Nanobody changes against the transcriptional regulator ImmR

Target, the HTH-type regulator ImmR from Eubacteriales: MSKEEIASRLRAAREKAGYKQEDIANILGVTPQKVSSFETGRTRVDVDTLVTLCKLYNVDANDIMGIAPPEKNPLDRLITVYTRSRKNLSQEEKMRLARIILSDDDDEE

Starting nanobody (VHH): QVQLVESGGGLVQPGRSLRLSCAASGYDFSDANFAWYRQAPGKQRELVASINNDGFPFYADSVKGRFTISRDNGKNTVYLQMNSLKPEDTAVYYCNVGGREYWGQGTQVTVSS

Predicted structure:
Amino acid sequence: MSKEEIASRLRAAREKAGYKQEDIANILGVTPQKVSSFETGRTRVDVDTLVTLCKLYNVDANDIMGIAPPEKNPLDRLITVYTRSRKNLSQEEKMRLARIILSDDDDEE
Amino acid sequence: QVQLVESGGGLVQPGRSLRLSCAASGYDFSDANFAWYRQAPGKQRELVASINNDGFPFYADSVKGRFTISRDNGKNTVYLQMNSLKPEDTAVYYCNVGGREYWGQGTQVTVSS
Repeated sequence: MSKEEIASRLRAAREKAGYKQEDIANILGVTPQKVSSFETGRTRVDVDTLVTLCKLYNVDANDIMGIAPPEKNPLDRLITVYTRSRKNLSQEEKMRLARIILSDDDDEE
Repeated sequence: QVQLVESGGGLVQPGRSLRLSCAASGYDFSDANFAWYRQAPGKQRELVASINNDGFPFYADSVKGRFTISRDNGKNTVYLQMNSLKPEDTAVYYCNVGGREYWGQGTQVTVSS
């Protein structure tokens, strides 16, 4: 992901959290112009600063950087896929999944 | 409806301490970021301290090491412990929740000999 897109996501996160650039500058011990340069992509944000801002804004650093989270175990993957799809599933399809999940037959693994 | 009520302000001498409280109601406190802001006469309101939903504190450089923000989920209350107060800390202190536009009426802190 480009540093300009990361910068834009940081600006959006700050605005959603309700902070002014001056507030962030005061926390980081820098000028408001330095905060503005992070949010335009003129200056690259170091990792420690990025982590601090993500904690302050209540956002996941991976989302800001566009990094996919690590692959989860098979159950977590199944839950994720089902959760994304379940409102589009018919009642019959949901019942089919329920029967598979509740089966005592271990040959599926 | 969200309500925020600040208390604990007063007139104190330099080097003394005060503890501010912010009682919150009408909000899901467990998922909120809370913040203390202050506004001196003729100046813009500035962030003093923030505490995120995980309980991590953040401080403006001017108060770091002197002020401590904390939260008590059982009482729906956020605190600001202000030690080693300086005349420059004189301001009305406001509580704010999670980027929302709700503010309390503020509590006056005056540090003067």

Residues are numbered sequentially along each chain. All structures and binding effects here come from evaluating computer-built complexes, and none is measured.

The site on ImmR joins helical residues, including Asp23, Asn26, Ile27, Thr52, Lys55 and Leu56, with loop residues such as Tyr19 and Asn58. At the start, the binder's CDR1 residue Asn33 hydrogen-bonds to target Asn58 and the Leu56 backbone. In CDR2, Ser50 bonds to target Tyr19, Asn52 bonds to the Lys55 backbone, and Phe58 rests against Ile27, Thr52, Lys55 and Leu56. In the framework, Leu47 lies along target Tyr19, Asp23 and Ile27, with a backbone hydrogen bond to Asp23, while Asp61 pairs its backbone with that of Asn26. Each round is compared with the working design, the best so far.

1. Mutant F58I shows diminished predicted binding. The binder's Phe58 ring spans target Ile27, Thr52, Lys55 and Leu56, whereas the isoleucine variant cannot be placed reliably on the target. Isoleucine is also hydrophobic, but smaller and branched near the backbone, so this patch probably needs the reach and flat shape of the ring. The starting nanobody remains the working design.

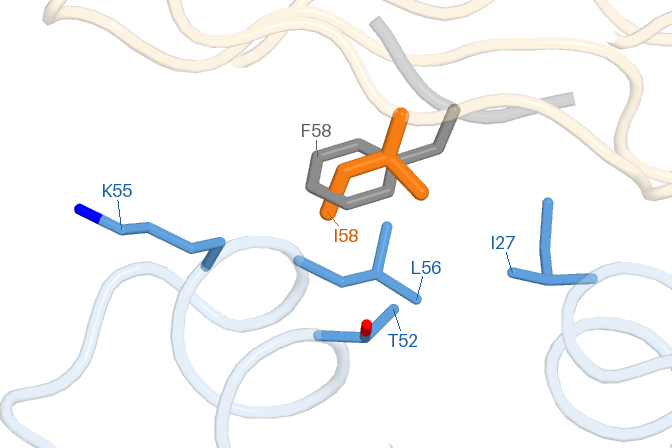
F58I beside target Ile27, Thr52, Lys55 and Leu56, with the old side chain gray, the new one orange and target residues blue. In every panel, a dashed line is a polar contact in that particular model; the text goes by what most predictions agree on, which may be fewer bonds.

2. With G98P, predicted binding improves greatly. The binder's Gly98, in CDR3, has no consistent partner, but proline settles against target Gly18 and Tyr19, and neighboring Gly99 gains a backbone-to-backbone hydrogen bond with Gly18. Proline plausibly supplies a nonpolar surface while stiffening the loop in a useful shape. The gain comes even though binder Asn33 loses its bond to Leu56 and Leu47 its contact with Tyr19. G98P enters the working design.

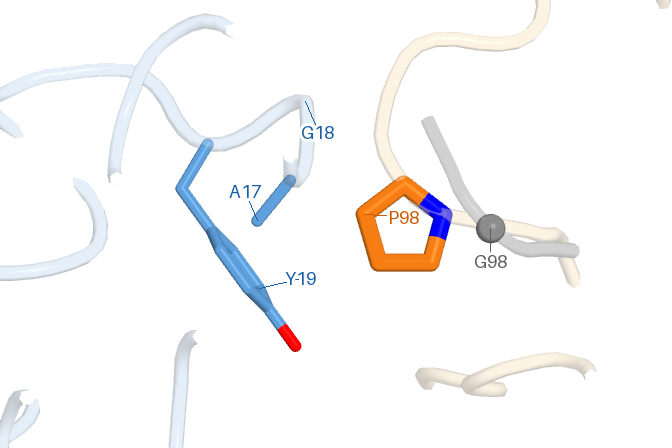
G98P near target Ala17, Gly18 and Tyr19, with the old binder laid onto the new pose.

3. The N33I+F58L variant is predicted to be a far worse binder than the working design. Binder Ile33 contacts target Tyr19 and Asn58, but its side chain cannot hydrogen-bond to Asn58 as asparagine does. Leu58 keeps Ile27, Thr52 and Leu56 but misses Lys55. Binder Leu47 gains contacts, while Ser50 parts from Tyr19 and Asp61 loses its bond to Asn26. Either change could be responsible, and both are dropped.

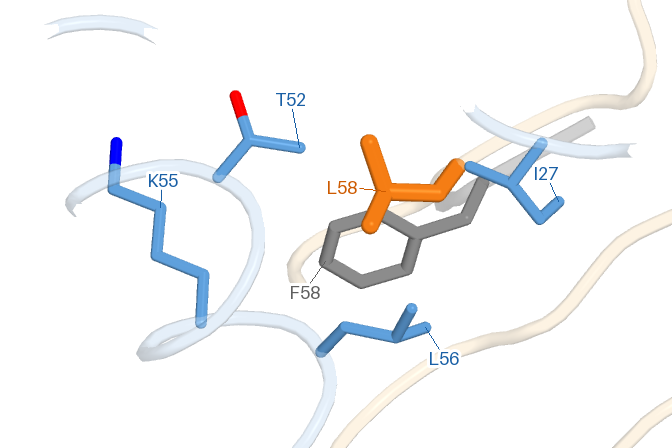
F58L beside target Ile27, Thr52, Lys55 and Leu56.

4. With D31Y+S50Y in place, predicted binding falls sharply. Binder Asp31, in CDR1, has no regular target contact, whereas Ser50 both touches and hydrogen-bonds to target Tyr19. The variant yields no trustworthy pose. A tyrosine ring may be too large for the space that serine occupies, although the two changes are not separated. The working design is unchanged.

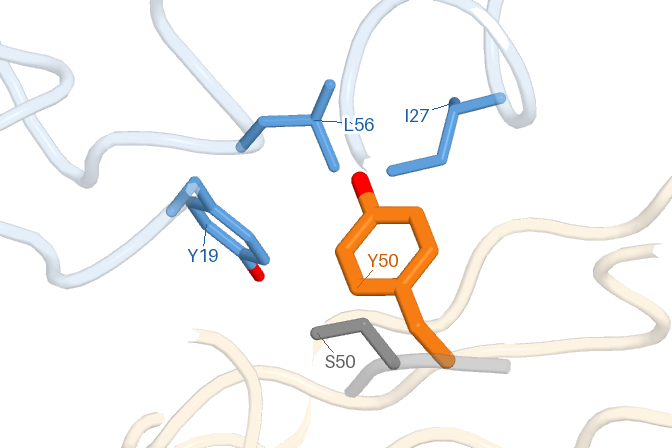
S50Y beside target Tyr19, Ile27 and Leu56.

5. Variant A32K+P57A is predicted to be affinity-enhancing. Neither binder position, 32 in CDR1 or 57 in CDR2, holds a lasting target contact before or after. The differences appear elsewhere: binder Asn33 gains a hydrogen bond to target Tyr19 and recovers the one to the Leu56 backbone, and Leu47 meets Tyr19 again. The changes sit next to Asn33 and Phe58, so they may adjust how the loops present those residues, but neither can be credited alone. Both are carried forward.

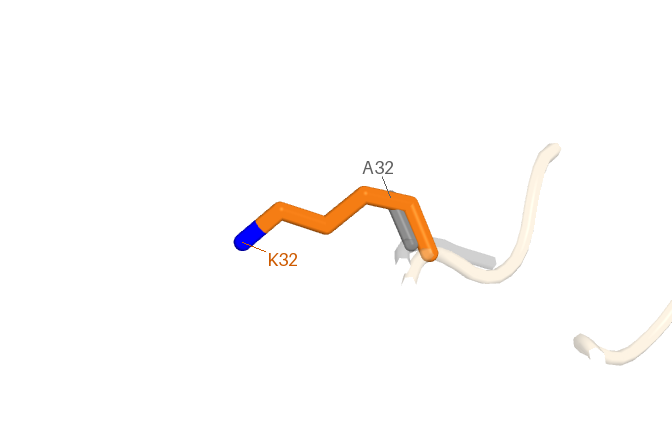
A32K, with no target residue close enough to be drawn.

6. When N53K+F58L is introduced, the predicted complex is much weaker. In CDR2, Asn53 only grazes target Asn58, and lysine makes fuller contact there. Leu58, however, again fails to reach Lys55. Binder Asn33 loses its bonds to Tyr19 and Leu56, and Asp61 its bond to Asn26. The Lys55 and Asn26 losses echo round 3, which casts suspicion on the leucine without isolating it. Neither change is kept.

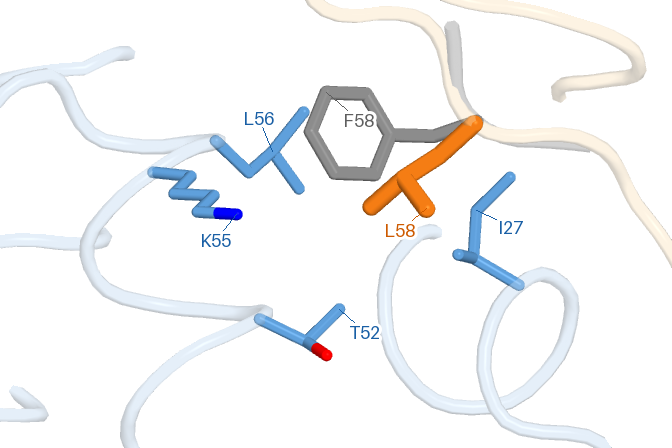
F58L among target Ile27, Thr52, Lys55 and Leu56.

7. Mutant Y59D+P98S shows greatly diminished predicted binding. At the edge of CDR2, Tyr59 brushes target Asn26 and Ile27, and aspartate brushes only Ile27. Ser98 gives up the proline's contact with Gly18 and Tyr19 for a faint touch on Ala17, and binder Asn33 loses all its hydrogen bonds to the target. Given round 2, removing the proline is the likelier cause, though the new negative charge may contribute. The working design stands.

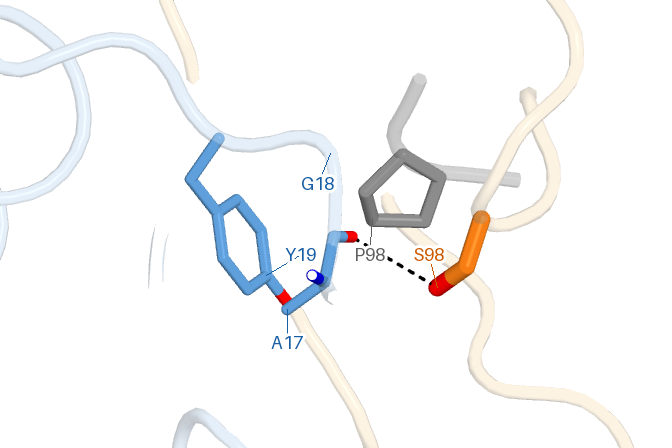
P98S near target Ala17, Gly18 and Tyr19.

8. With N53I+Y59S, predicted binding improves. Where binder Asn53 only skims target Asn58, Ile53 lies against it and hydrogen-bonds to it through the backbone. The branched side chain may steady this turn of CDR2 while covering more of the target. Ser59 retains just a light touch on Ile27, so the tyrosine ring appears dispensable. Position 53 shows the clearer gain in contact, but the improvement belongs to the pair, and both join the working design.

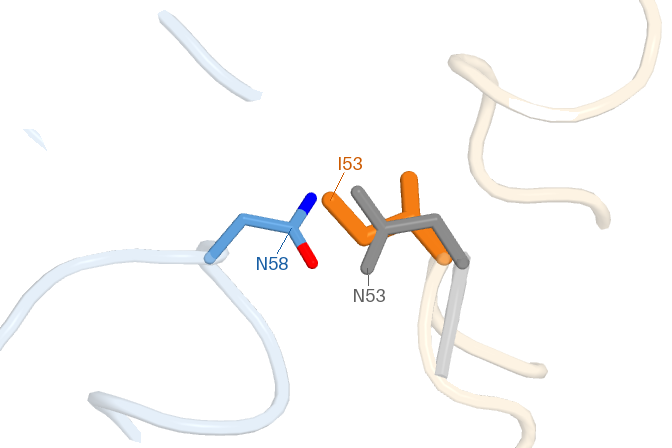
N53I beside target Asn58.

9. The N52L+S59T variant is predicted to bind far worse than the working design. Binder Asn52 rests against target Lys55 and hydrogen-bonds to its backbone. Leucine, similar in size, contacts Lys55 and Leu56 but has no polar group to make that bond. Thr59 loses the slight contact with Ile27, and the nanobody adopts a different pose. The asparagine may help fix the orientation, though the threonine's share is unknown. Both changes are discarded.

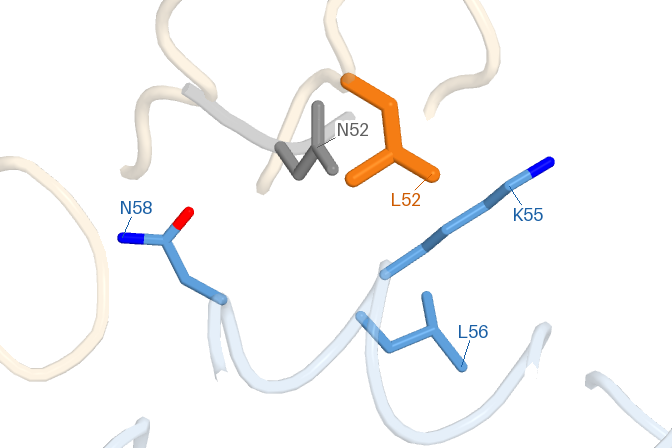
N52L near target Lys55, Leu56 and Asn58.

10. With N33S+P98S in place, predicted binding falls steeply. Binder Asn33 links target Tyr19, Asn58 and the Leu56 backbone, while the shorter serine hardly reaches Asn58. Ser98 finds a hydrogen bond to the Ala17 backbone but leaves Gly18 and Tyr19. Elsewhere, binder Leu47 switches its backbone bond from Asn26 to Asp23, Ser50 sits less closely against Tyr19, and Ile53 loses its bond to Asn58. Small polar side chains evidently do not replace this pair, and the working design stays.

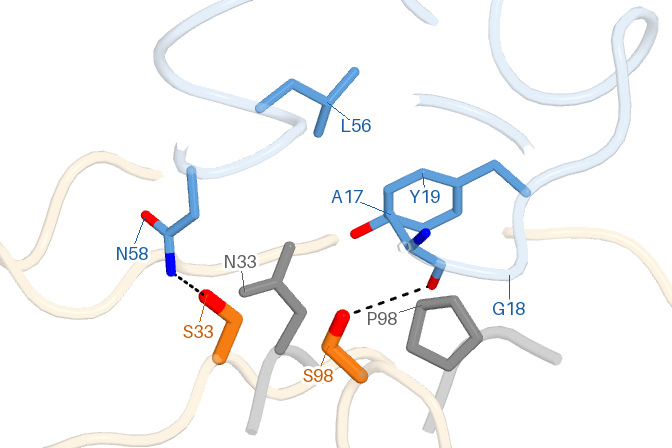
N33S and P98S with target Ala17, Gly18, Tyr19, Leu56 and Asn58.

11. Variant S59N is predicted to be roughly affinity-preserving. Binder Ser59 glances off target Ile27, and asparagine adds only an equally faint touch on Asn26, as fits a peripheral position. The backbone bond from binder Ile53 to Asn58 disappears at no evident cost, which cautions against crediting that bond alone for round 8. Ser59 is retained.

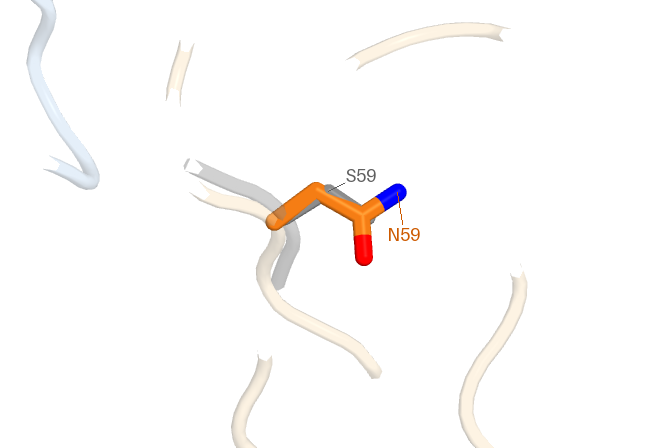
S59N, with no target residue near enough to be shown.

12. When F56M is introduced, the predicted complex is about as tight as before. In CDR2, Phe56 lies against target Lys55, and methionine does the same. Lysine has a long hydrocarbon stem, and either nonpolar side chain can presumably cover it, so an aromatic ring seems unnecessary here. With no gain, the working design keeps Phe56.

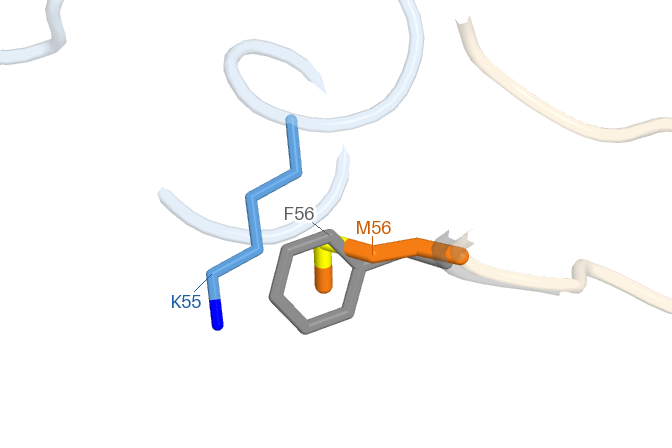
F56M beside target Lys55.

13. Mutant F56K+S59L shows severely diminished predicted binding. The binder's Phe56 contact with target Lys55 and Ser59's light touch on Ile27 give way to a complex with no dependable pose. Unlike methionine, lysine at 56 would bring a positive charge next to Lys55, so repulsion is a reasonable guess. Leucine at 59 is never tested alone and may also matter. Neither is adopted.

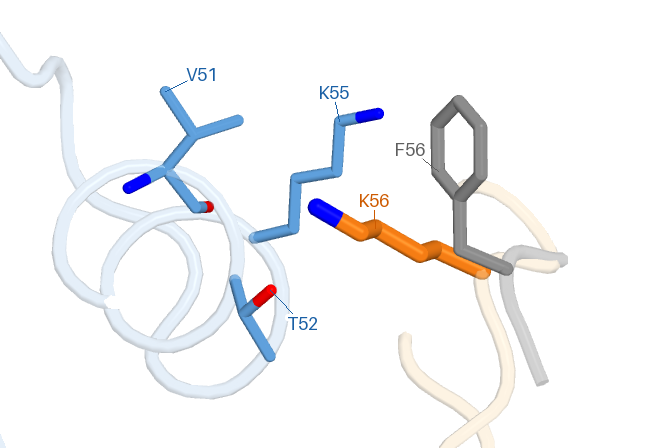
F56K near target Val51, Thr52 and Lys55, with the variant laid onto the earlier design's pose.

14. With N33F+F58W, predicted binding weakens drastically, and no convincing pose emerges. Phenylalanine at binder position 33 cannot reproduce the asparagine's hydrogen bonds to target Tyr19, Leu56 and Asn58. Tryptophan at 58 stays aromatic but may overfill the patch around Ile27 and Leu56. Both changes add bulk at central positions, so either could disrupt the fit. The working design remains as it is.

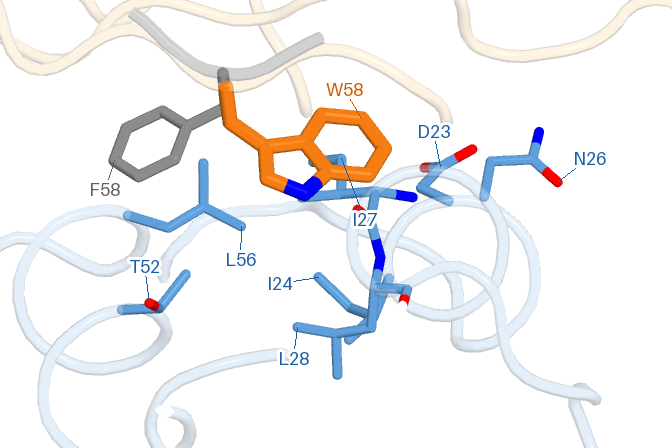
F58W near target Asp23, Ile24, Asn26, Ile27, Leu28, Thr52 and Leu56, with the variant laid onto the earlier design's pose.

15. The S50D+N52D variant is predicted to be a much poorer binder than the working design. Binder Ser50 and Asn52 engage target Tyr19 and Lys55, but the aspartates land elsewhere in a different pose. Asp50 contacts Val30 and hydrogen-bonds to Thr31, while Asp52 forms a salt bridge with Lys34. The original site probably accommodates these charges poorly, and the attractive-looking new contacts do not compensate. Both changes are set aside.

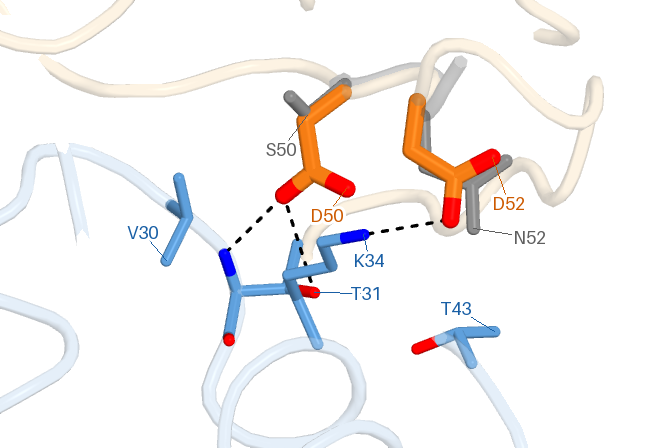
S50D and N52D near target Val30, Thr31, Lys34 and Thr43, with the old binder laid onto the new pose.

16. With N52Y+P98S in place, predicted binding falls a long way. The changes remove binder Asn52, which bonds to the target's Lys55 backbone, and Pro98, which covers Gly18 and Tyr19, and the variant has no credible pose. Tyrosine may be too long to stand in for asparagine, but P98S also accompanies large losses in rounds 7 and 10, so the blame cannot be divided. Neither change is carried forward.

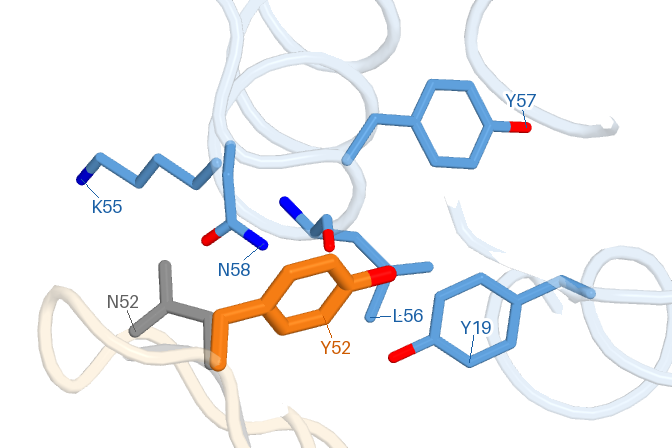
N52Y near target Tyr19, Lys55, Leu56, Tyr57 and Asn58, with the variant laid onto the earlier design's pose.

The best design overall is the one from round 8, carrying A32K+N53I+P57A+Y59S+G98P. Its interface is modelled with confidence, and it is predicted to bind far better than the starting nanobody.

Final sequence: QVQLVESGGGLVQPGRSLRLSCAASGYDFSDKNFAWYRQAPGKQRELVASINIDGFAFSADSVKGRFTISRDNGKNTVYLQMNSLKPEDTAVYYCNVPGREYWGQGTQVTVSS

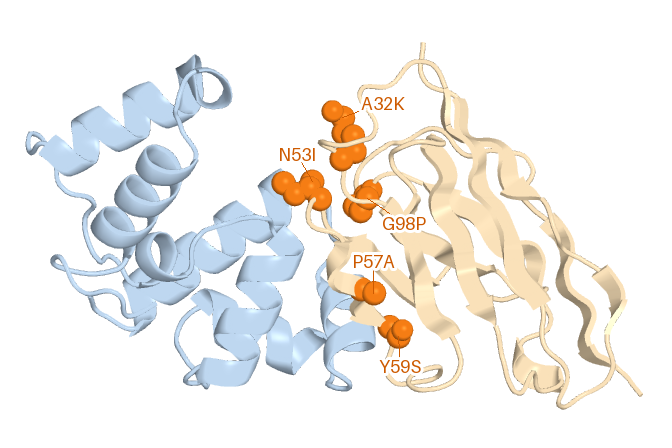
The whole final complex, with the target pale blue, the binder pale orange and side chains that differ from the start as orange spheres.

Against ImmR, the predictions favor a binder that combines fitted nonpolar contacts with compact, uncharged hydrogen-bonding side chains. The clearest preferences, each tested alone, are proline over glycine at binder position 98, against target Gly18 and Tyr19, and phenylalanine over isoleucine at 58, across Ile27, Thr52, Lys55 and Leu56. Paired changes support keeping Asn33 for target Tyr19, Leu56 and Asn58, Ser50 for Tyr19, and Asn52 for the Lys55 backbone. Framework Leu47, Ala60 and Asp61 hold the region around target Asn26, and Gly99 bonds to Gly18, though none of these is varied.

The favored design also has Ile53 against target Asn58, with Lys32 and Ala57 away from direct contact. There is some freedom at binder position 56, where phenylalanine or methionine covers Lys55, and at 59, where serine or asparagine serves. With the caveat that these come from paired changes, the predictions argue against bulky or charged residues at 50 and 52, nonpolar or shortened replacements for Asn33, leucine at 52, lysine at 56, leucine or tryptophan at 58, and serine in place of Pro98.